# Reading a nanobody interface with ScmD, one candidate at a time

The target is the SynChlorMet cassette protein ScmD, or possibly one domain of it. The site is a surface of strands and loops, bordered by a helix, that mixes aromatic and charged side chains. The binder is a 117-residue nanobody.

Target sequence: MIKSEDKPVRNEMLVLREEFDDWAILFDPDTGEGFGLNPVSVFVWKHLDGQNTMTEITKKVLAHFDETPENAHDEINEFVENLLKKGYAGYET

Starting nanobody: QVQLQESGGGLVQPGGSLRLSCAASGSLSIFELLGWYRQAPGKQRELVAAILSDGGTHYADSVKGRFTISRDNAKNTVYLQMNSLKPEDTAVYYCTAVLKATNRLYWGQGTQVTVSS

Folding the sequences together gives this model.
């Protein structure tokens, strides 16, 4: 379970390709799998740099997007937890 | 199990029209995005058109005004109407979908469109 003080880092082996209206595709070159990222997910992905806590990322999302759901912080945590499970994100040691 | 099956490709003269169909194995409501990519020989696969779950659409600049994406939820099918076709539109066209639950992007097998005299 990811914690609010954790500072996740995206796996730079993955390729982000921005397509339209802030949507992007995230490609895993090892498996050939792709994942579609909506605008909030792209924003979160770009902030997985080992320098932002989950709390800071959530605050930045809320400040950047005008209309976010009431459960935005839970959805952001779930997205990042799924990235961690896939090996698409991790932690610096 | 997400399966996507394209049909409707073929050979057509410049200025002609084709309609591509993509049948999904289940309800279209499970997808956040449905769309079409194409890949010409020696080129990267590029987005042609997309339709979002809220009905919003997007088109590549090279096809705006000529191509129309649509869907029929009752038939679990996505369409690409291609009008005023040009030789530059020659490519393998792939149906794509992004699953809401996992964000995973799925591809069909592709259908060849050839625009030639």
């Amino acid at each position: 379970m990811i914690k609010s003080e954790d500072k996740p880092v995206r796996n730079e082996m993955l390729v982000l390709r921005e397509e339209f209206d802030d949507w992007a595709i995230l490609f895993d070159p090892d498996t050939g799998e792709g994942f579609g990222l909506n605008p909030v997910s792209v924003f979160v992905w770009k902030h997985l740099d080992g320098q932002n806590t989950m709390t800071e990322i959530t605050k930045k999302v809320l400040a950047h997007f005008d209309e976010t759901p009431e459960n935005a912080h839970d959805e952001i945590n779930e997205f990042v937890e799924n990235l961690l499970k896939k090996g698409y994100a991790g932690y610096e040691t | 199990q997400v399966q996507l099956q394209e049909s409707g490709g073929g050979l057509v003269q410049p200025g002609g029209s084709l309609r591509l169909s993509c049948a999904a194995s289940g309800s279209l409501s499970i997808f956040e995005l449905l769309g079409w990519y194409r890949q010409a020989p020696g080129k990267q696969r590029e987005l042609v058109a997309a339709i979002l779950s809220d009905g919003g659409t997007h088109y590549a600049d090279s096809v705006k005004g000529r191509f129309t994406i649509s869907r029929d939820n009752a038939k679990n099918t996505v369409y690409l109407q291609m009008n005023s076709l040009k030789p530059e539109d020659t490519a393998v066209y792939y149906c794509t979908a992004v699953l809401k639950a996992t964000n995973r992007l799925y591809w069909g097998q592709g259908t060849q469109v050839t625009v030639s005299s």

Residues are numbered sequentially along each chain, not by an antibody scheme. Every structure and binding effect described here is computed, and none is measured.

At the start, the nanobody's CDR1, CDR2 and nearby framework gather around target Glu19, Phe20 and Trp23. CDR3 runs alongside a target strand, forming backbone hydrogen bonds with Gly34 and Gly36. Each candidate carries one or more swaps in the nanobody and is compared with the running best.

## 1. p.Glu32Ser and p.Thr102Asp

This pair leaves computed binding about the same. In CDR1, Glu32 rests against target Trp23 and hydrogen-bonds to Asn38, whereas the shorter serine only grazes Trp23. Position 102 in CDR3 merely brushes target Phe35 with either side chain. The Asn38 bond may be worth little, although the swaps could offset each other. Neither is kept.

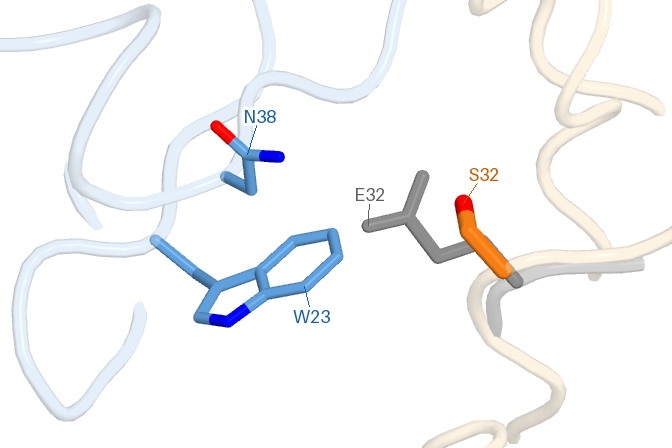
Swap p.Glu32Ser near target Trp23 and Asn38, with the old side chain in gray, the new one in orange and target residues in blue. These views use one predicted model apiece and draw its polar contacts as dashes; only those that persist from model to model count as bonds in the text.

## 2. p.Leu33Arg and p.Asp54Gly

Together these swaps are predicted to improve binding greatly. Arg33 in CDR1 keeps leucine's contacts with target Phe20 and Trp23 and adds a salt bridge to Glu19, although the framework loses some contacts. Arginine can lay its long chain against aromatic rings while its tip reaches an acid. Position 54 in CDR2 makes no lasting contact before or after, so arginine is the likelier contributor, but this candidate cannot separate them. Both enter the running best.

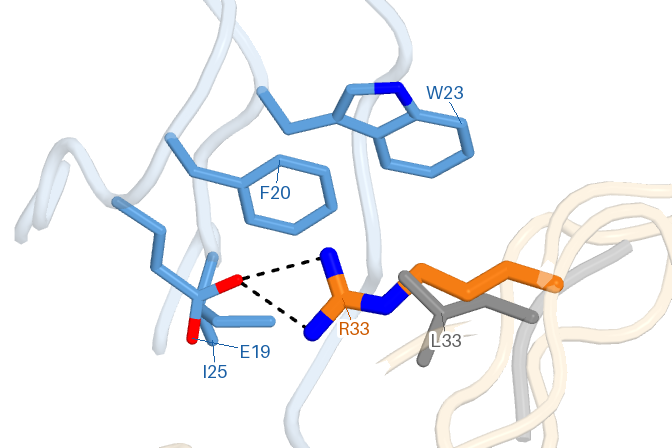
Swap p.Leu33Arg with target Glu19, Phe20, Trp23 and Ile25.

## 3. p.Arg33Tyr

The candidate ranks far lower. No reliable pose emerges, so there are no new contacts to inspect. Tyrosine cannot replace the salt bridge to target Glu19, a plausible cause. Arg33 stays.

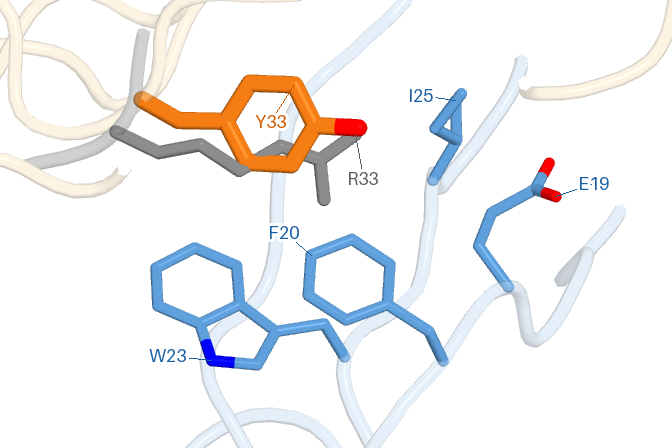
Swap p.Arg33Tyr with target Glu19, Phe20, Trp23 and Ile25.

## 4. p.Leu52Asn

Computed binding goes up. Both side chains at this CDR2 position touch target Trp23, and the differences lie elsewhere. Binder Arg33 moves its salt bridge from target Glu19 to Asp21, and framework Tyr37 regains close contact with target Glu19 and Ile25. The more polar asparagine may favor this rearrangement. Asn52 is carried forward.

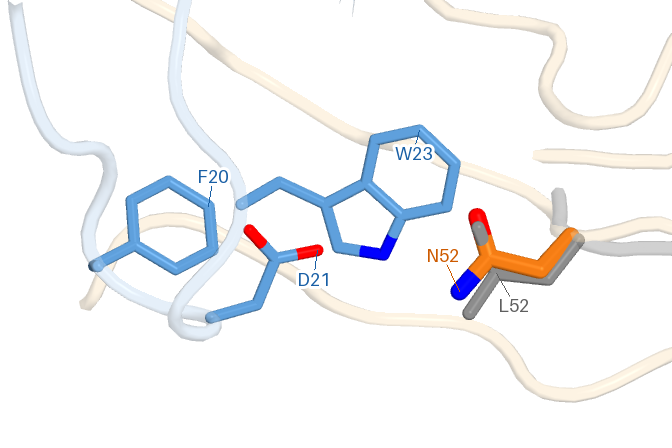
Swap p.Leu52Asn with target Phe20, Asp21 and Trp23.

## 5. p.Arg104Tyr

This CDR3 swap is predicted to stabilize the complex. Arginine's salt bridge to target Glu33 disappears, while tyrosine keeps the Phe35 contact and reaches Lys86. The loop also engages the target helix: binder Asn103 meets Phe79 and hydrogen-bonds to Asn82, as does the backbone of binder Ala101. These gains apparently outweigh the lost ion pair, and Tyr104 joins the running best.

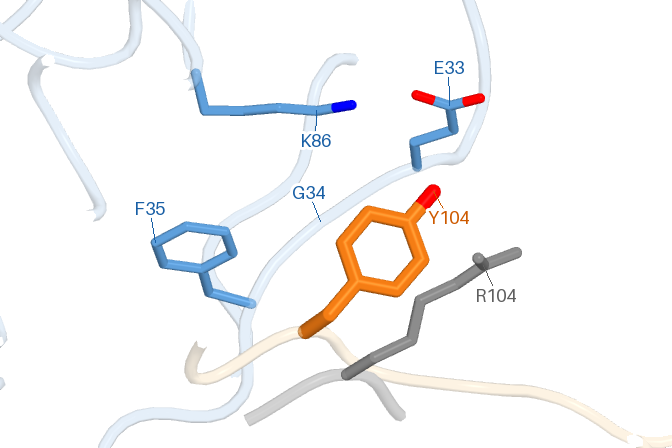
Swap p.Arg104Tyr with target Glu33, Gly34, Phe35 and Lys86.

## 6. p.His58Trp

Predicted binding is much weaker. Histidine in CDR2 touches target Asp21, and tryptophan adds Phe20, but CDR3 loses its contacts with target Phe79 and Asn82. The larger ring may shift the nanobody enough to disturb that other part of the interface. His58 is retained.

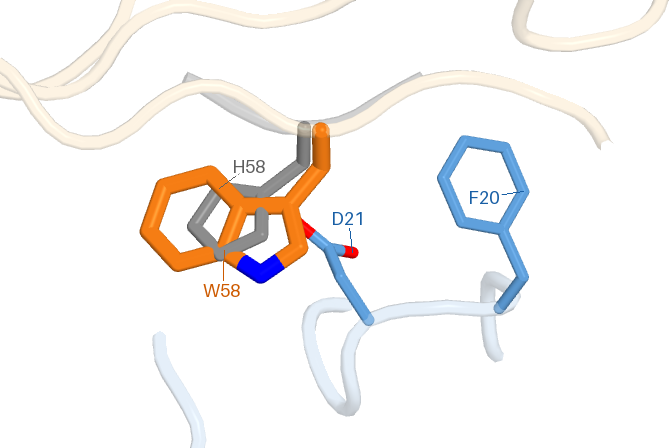
Swap p.His58Trp with target Phe20 and Asp21.

## 7. p.Leu105Ile

With isoleucine, the design ranks lower. Leu105 in CDR3 lies against target Ile25 and Phe35 and forms a backbone hydrogen bond with Gly34. Isoleucine preserves these and presses closer to Gly34 and Gly36, yet the loop lets go of target Phe79 and Asn82. Branching next to the backbone may reposition CDR3. Leucine stays.

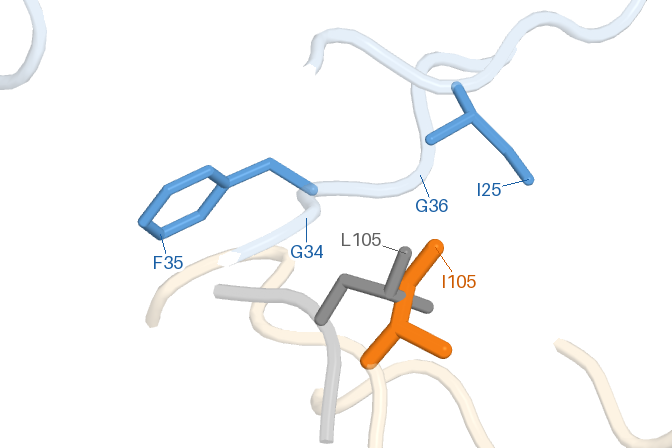
Swap p.Leu105Ile with target Ile25, Gly34, Phe35 and Gly36.

## 8. p.Leu105Glu

Computed binding drops sharply. Glutamate keeps the backbone bond and forms a salt bridge with target Arg17, but it leaves Phe35 and sits near the like-charged Glu19. Binder Tyr37 also loses its packing with target Glu19 and Ile25. Repulsion and the cost of placing a charge on a nonpolar patch probably exceed the gain. The swap is dropped.

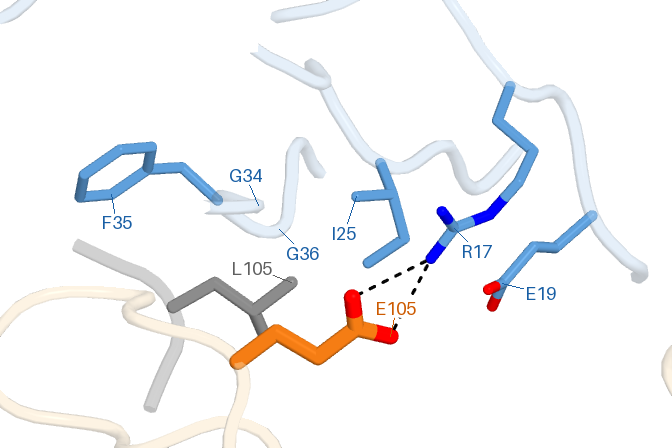
Swap p.Leu105Glu with target Arg17, Glu19, Ile25 and Phe35.

## 9. p.Arg33Tyr

Tried now alongside Asn52 and Tyr104, this swap is predicted to impair binding severely. Tyrosine keeps the target Trp23 contact and hydrogen-bonds to Asp22, but the Asp21 salt bridge is gone. Binder Glu32 also releases target Trp23 and Asn38. Neutral hydrogen bonds seem a poor substitute for arginine here, and the running best stands.

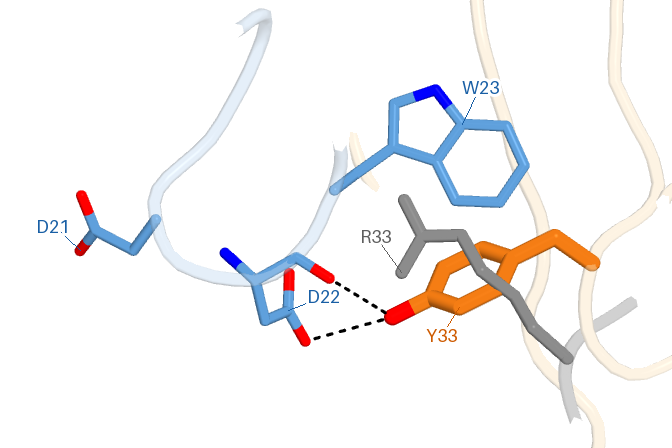
Swap p.Arg33Tyr with target Asp21, Asp22 and Trp23.

## 10. p.Leu105Val

The valine candidate is predicted to bind more weakly. It keeps the backbone bond to target Gly34 and touches Phe35, but no longer reaches Ile25. Binder Asn103 loses target Phe35 and Phe79, and binder Ala101 loses Asn82. As with isoleucine, branching near the backbone may unsettle the loop. Leu105 remains.

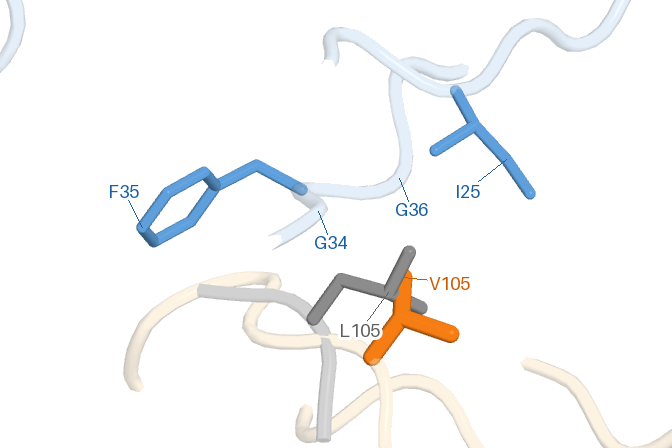
Swap p.Leu105Val with target Ile25, Gly34, Phe35 and Gly36.

## 11. p.Arg33Leu and p.Asn103Leu

This combination ranks far lower, and no dependable pose is found. Leucines can supply neither the salt bridge from position 33 to target Asp21 nor a side-chain hydrogen bond from position 103 to target Asn82. Their separate costs are unknown, and neither swap is kept.

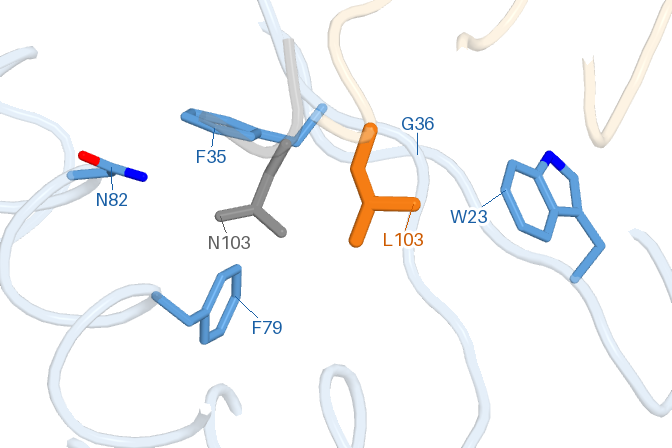
Swap p.Asn103Leu with target Phe35, Gly36, Phe79 and Asn82.

## 12. p.Asn103Asp

The swap is predicted to destabilize the complex greatly. Aspartate keeps the backbone bond to target Gly36 but loses Phe35, Phe79 and Asn82. Although similar to asparagine in shape, it is charged and its side chain cannot donate a hydrogen bond. This spot between aromatic rings probably prefers a neutral amide, so Asn103 stays.

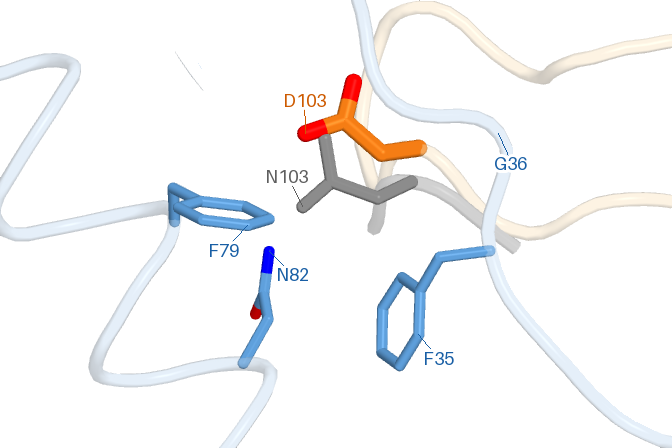
Swap p.Asn103Asp with target Phe35, Gly36, Phe79 and Asn82.

## 13. p.Glu32Ser and p.Tyr104Gly

Computed binding goes down a long way. Serine loses the bond to target Asn38, while glycine only skims target Gly34 and Phe35, and CDR3's helix contacts vanish. Since p.Glu32Ser was tolerated in candidate 1, suspicion falls on the missing ring, though neither swap is isolated. Both are discarded.

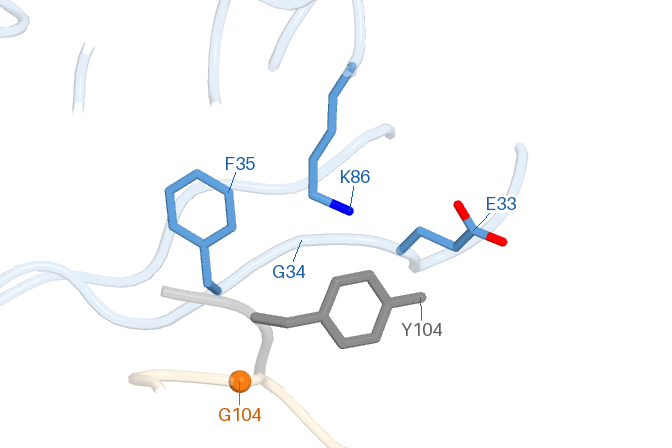
Swap p.Tyr104Gly with target Glu33, Gly34, Phe35 and Lys86.

## 14. p.Arg33Ser and p.Tyr104Phe

These swaps are predicted to impair binding heavily, leaving no trustworthy pose. Serine cannot form arginine's salt bridge to target Asp21, while phenylalanine removes only a hydroxyl from the ring beside target Phe35 and Lys86. Losing arginine could suffice, so the hydroxyl's value remains unknown. The running best is unchanged.

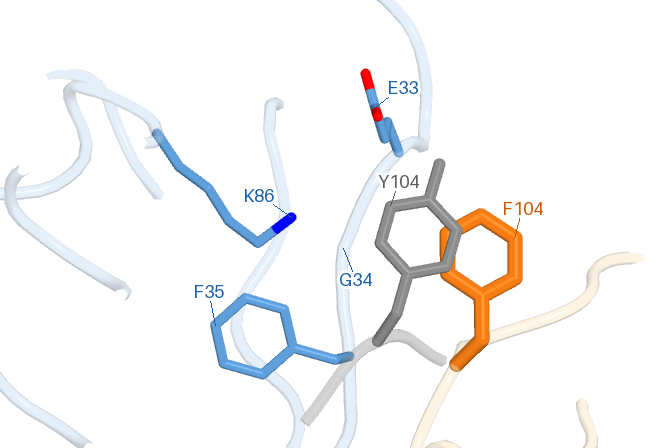
Swap p.Tyr104Phe with target Glu33, Gly34, Phe35 and Lys86.

## 15. p.Arg33Lys

Lysine ranks far below arginine. It still touches target Trp23 but makes no salt bridge to Asp21, and the pose shifts, bringing binder Tyr37 and Leu47 onto Trp23. Positive charge alone appears insufficient, and arginine's reach and flat, hydrogen-bonding tip probably matter. Arg33 is kept.

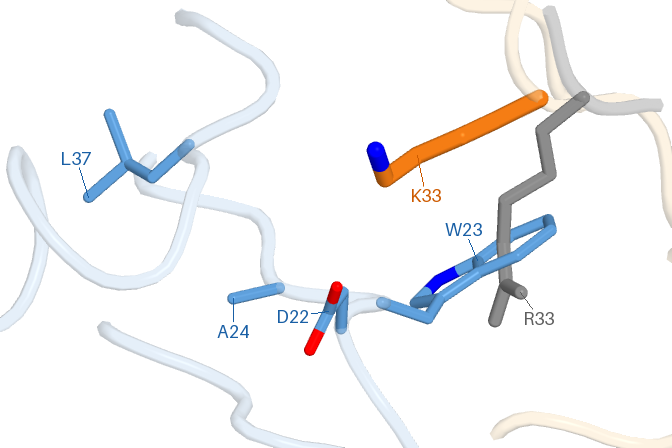
Swap p.Arg33Lys, with the old binder laid onto the new pose, near target Asp22, Trp23, Ala24 and Leu37.

## 16. p.Asn52Leu

Restoring leucine is predicted to weaken binding. It touches target Phe20 as well as Trp23, but binder Arg33 switches from target Asp21 back to Glu19, and binder Tyr37 loses target Ile25. This mirrors candidate 4 and supports an indirect role for Asn52, which stays.

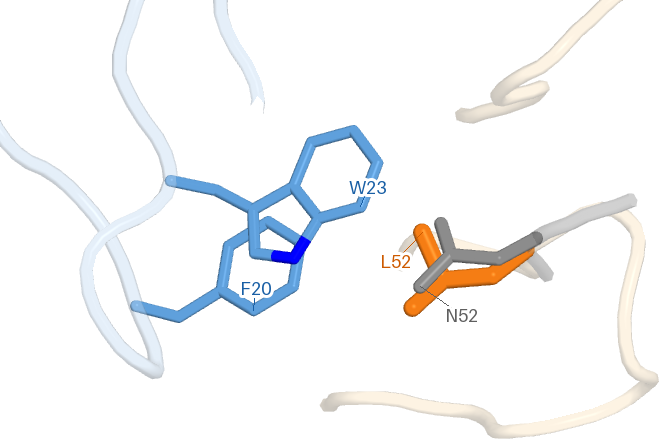
Swap p.Asn52Leu with target Phe20 and Trp23.

## The resulting design

The overall best is candidate 5, carrying p.Leu33Arg, p.Leu52Asn, p.Asp54Gly and p.Arg104Tyr. It ranks far higher than the start, and its interface is predicted with confidence.

Final nanobody: QVQLQESGGGLVQPGGSLRLSCAASGSLSIFERLGWYRQAPGKQRELVAAINSGGGTHYADSVKGRFTISRDNAKNTVYLQMNSLKPEDTAVYYCTAVLKATNYLYWGQGTQVTVSS

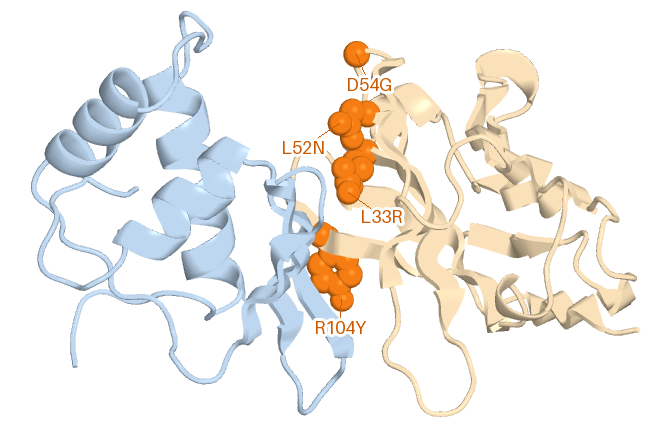
The whole final complex, with the target in pale blue, the binder in pale orange and side chains that differ from the start as orange spheres.

## What ScmD wants from a binder

Around target Asp21 and Trp23, the predictions favor arginine at binder position 33, supported by polar Asn52 and modestly sized His58. Framework Tyr37 and Leu47 cover target Glu19, Phe20 and Ile25.

In CDR3, they favor backbone pairing with target Gly34 and Gly36, with three side chains holding the loop in place. Neutral Asn103 reaches target Phe79 and Asn82, aromatic Tyr104 spans Phe35 and Lys86, and Leu105 covers Ile25 and Phe35.

The predictions argue against replacing Arg33, even with lysine, and against tryptophan at 58, acids at 103 or 105, and isoleucine or valine at 105. A new local contact tends to be a poor trade when it costs the Asp21 salt bridge or CDR3's hold on the helix.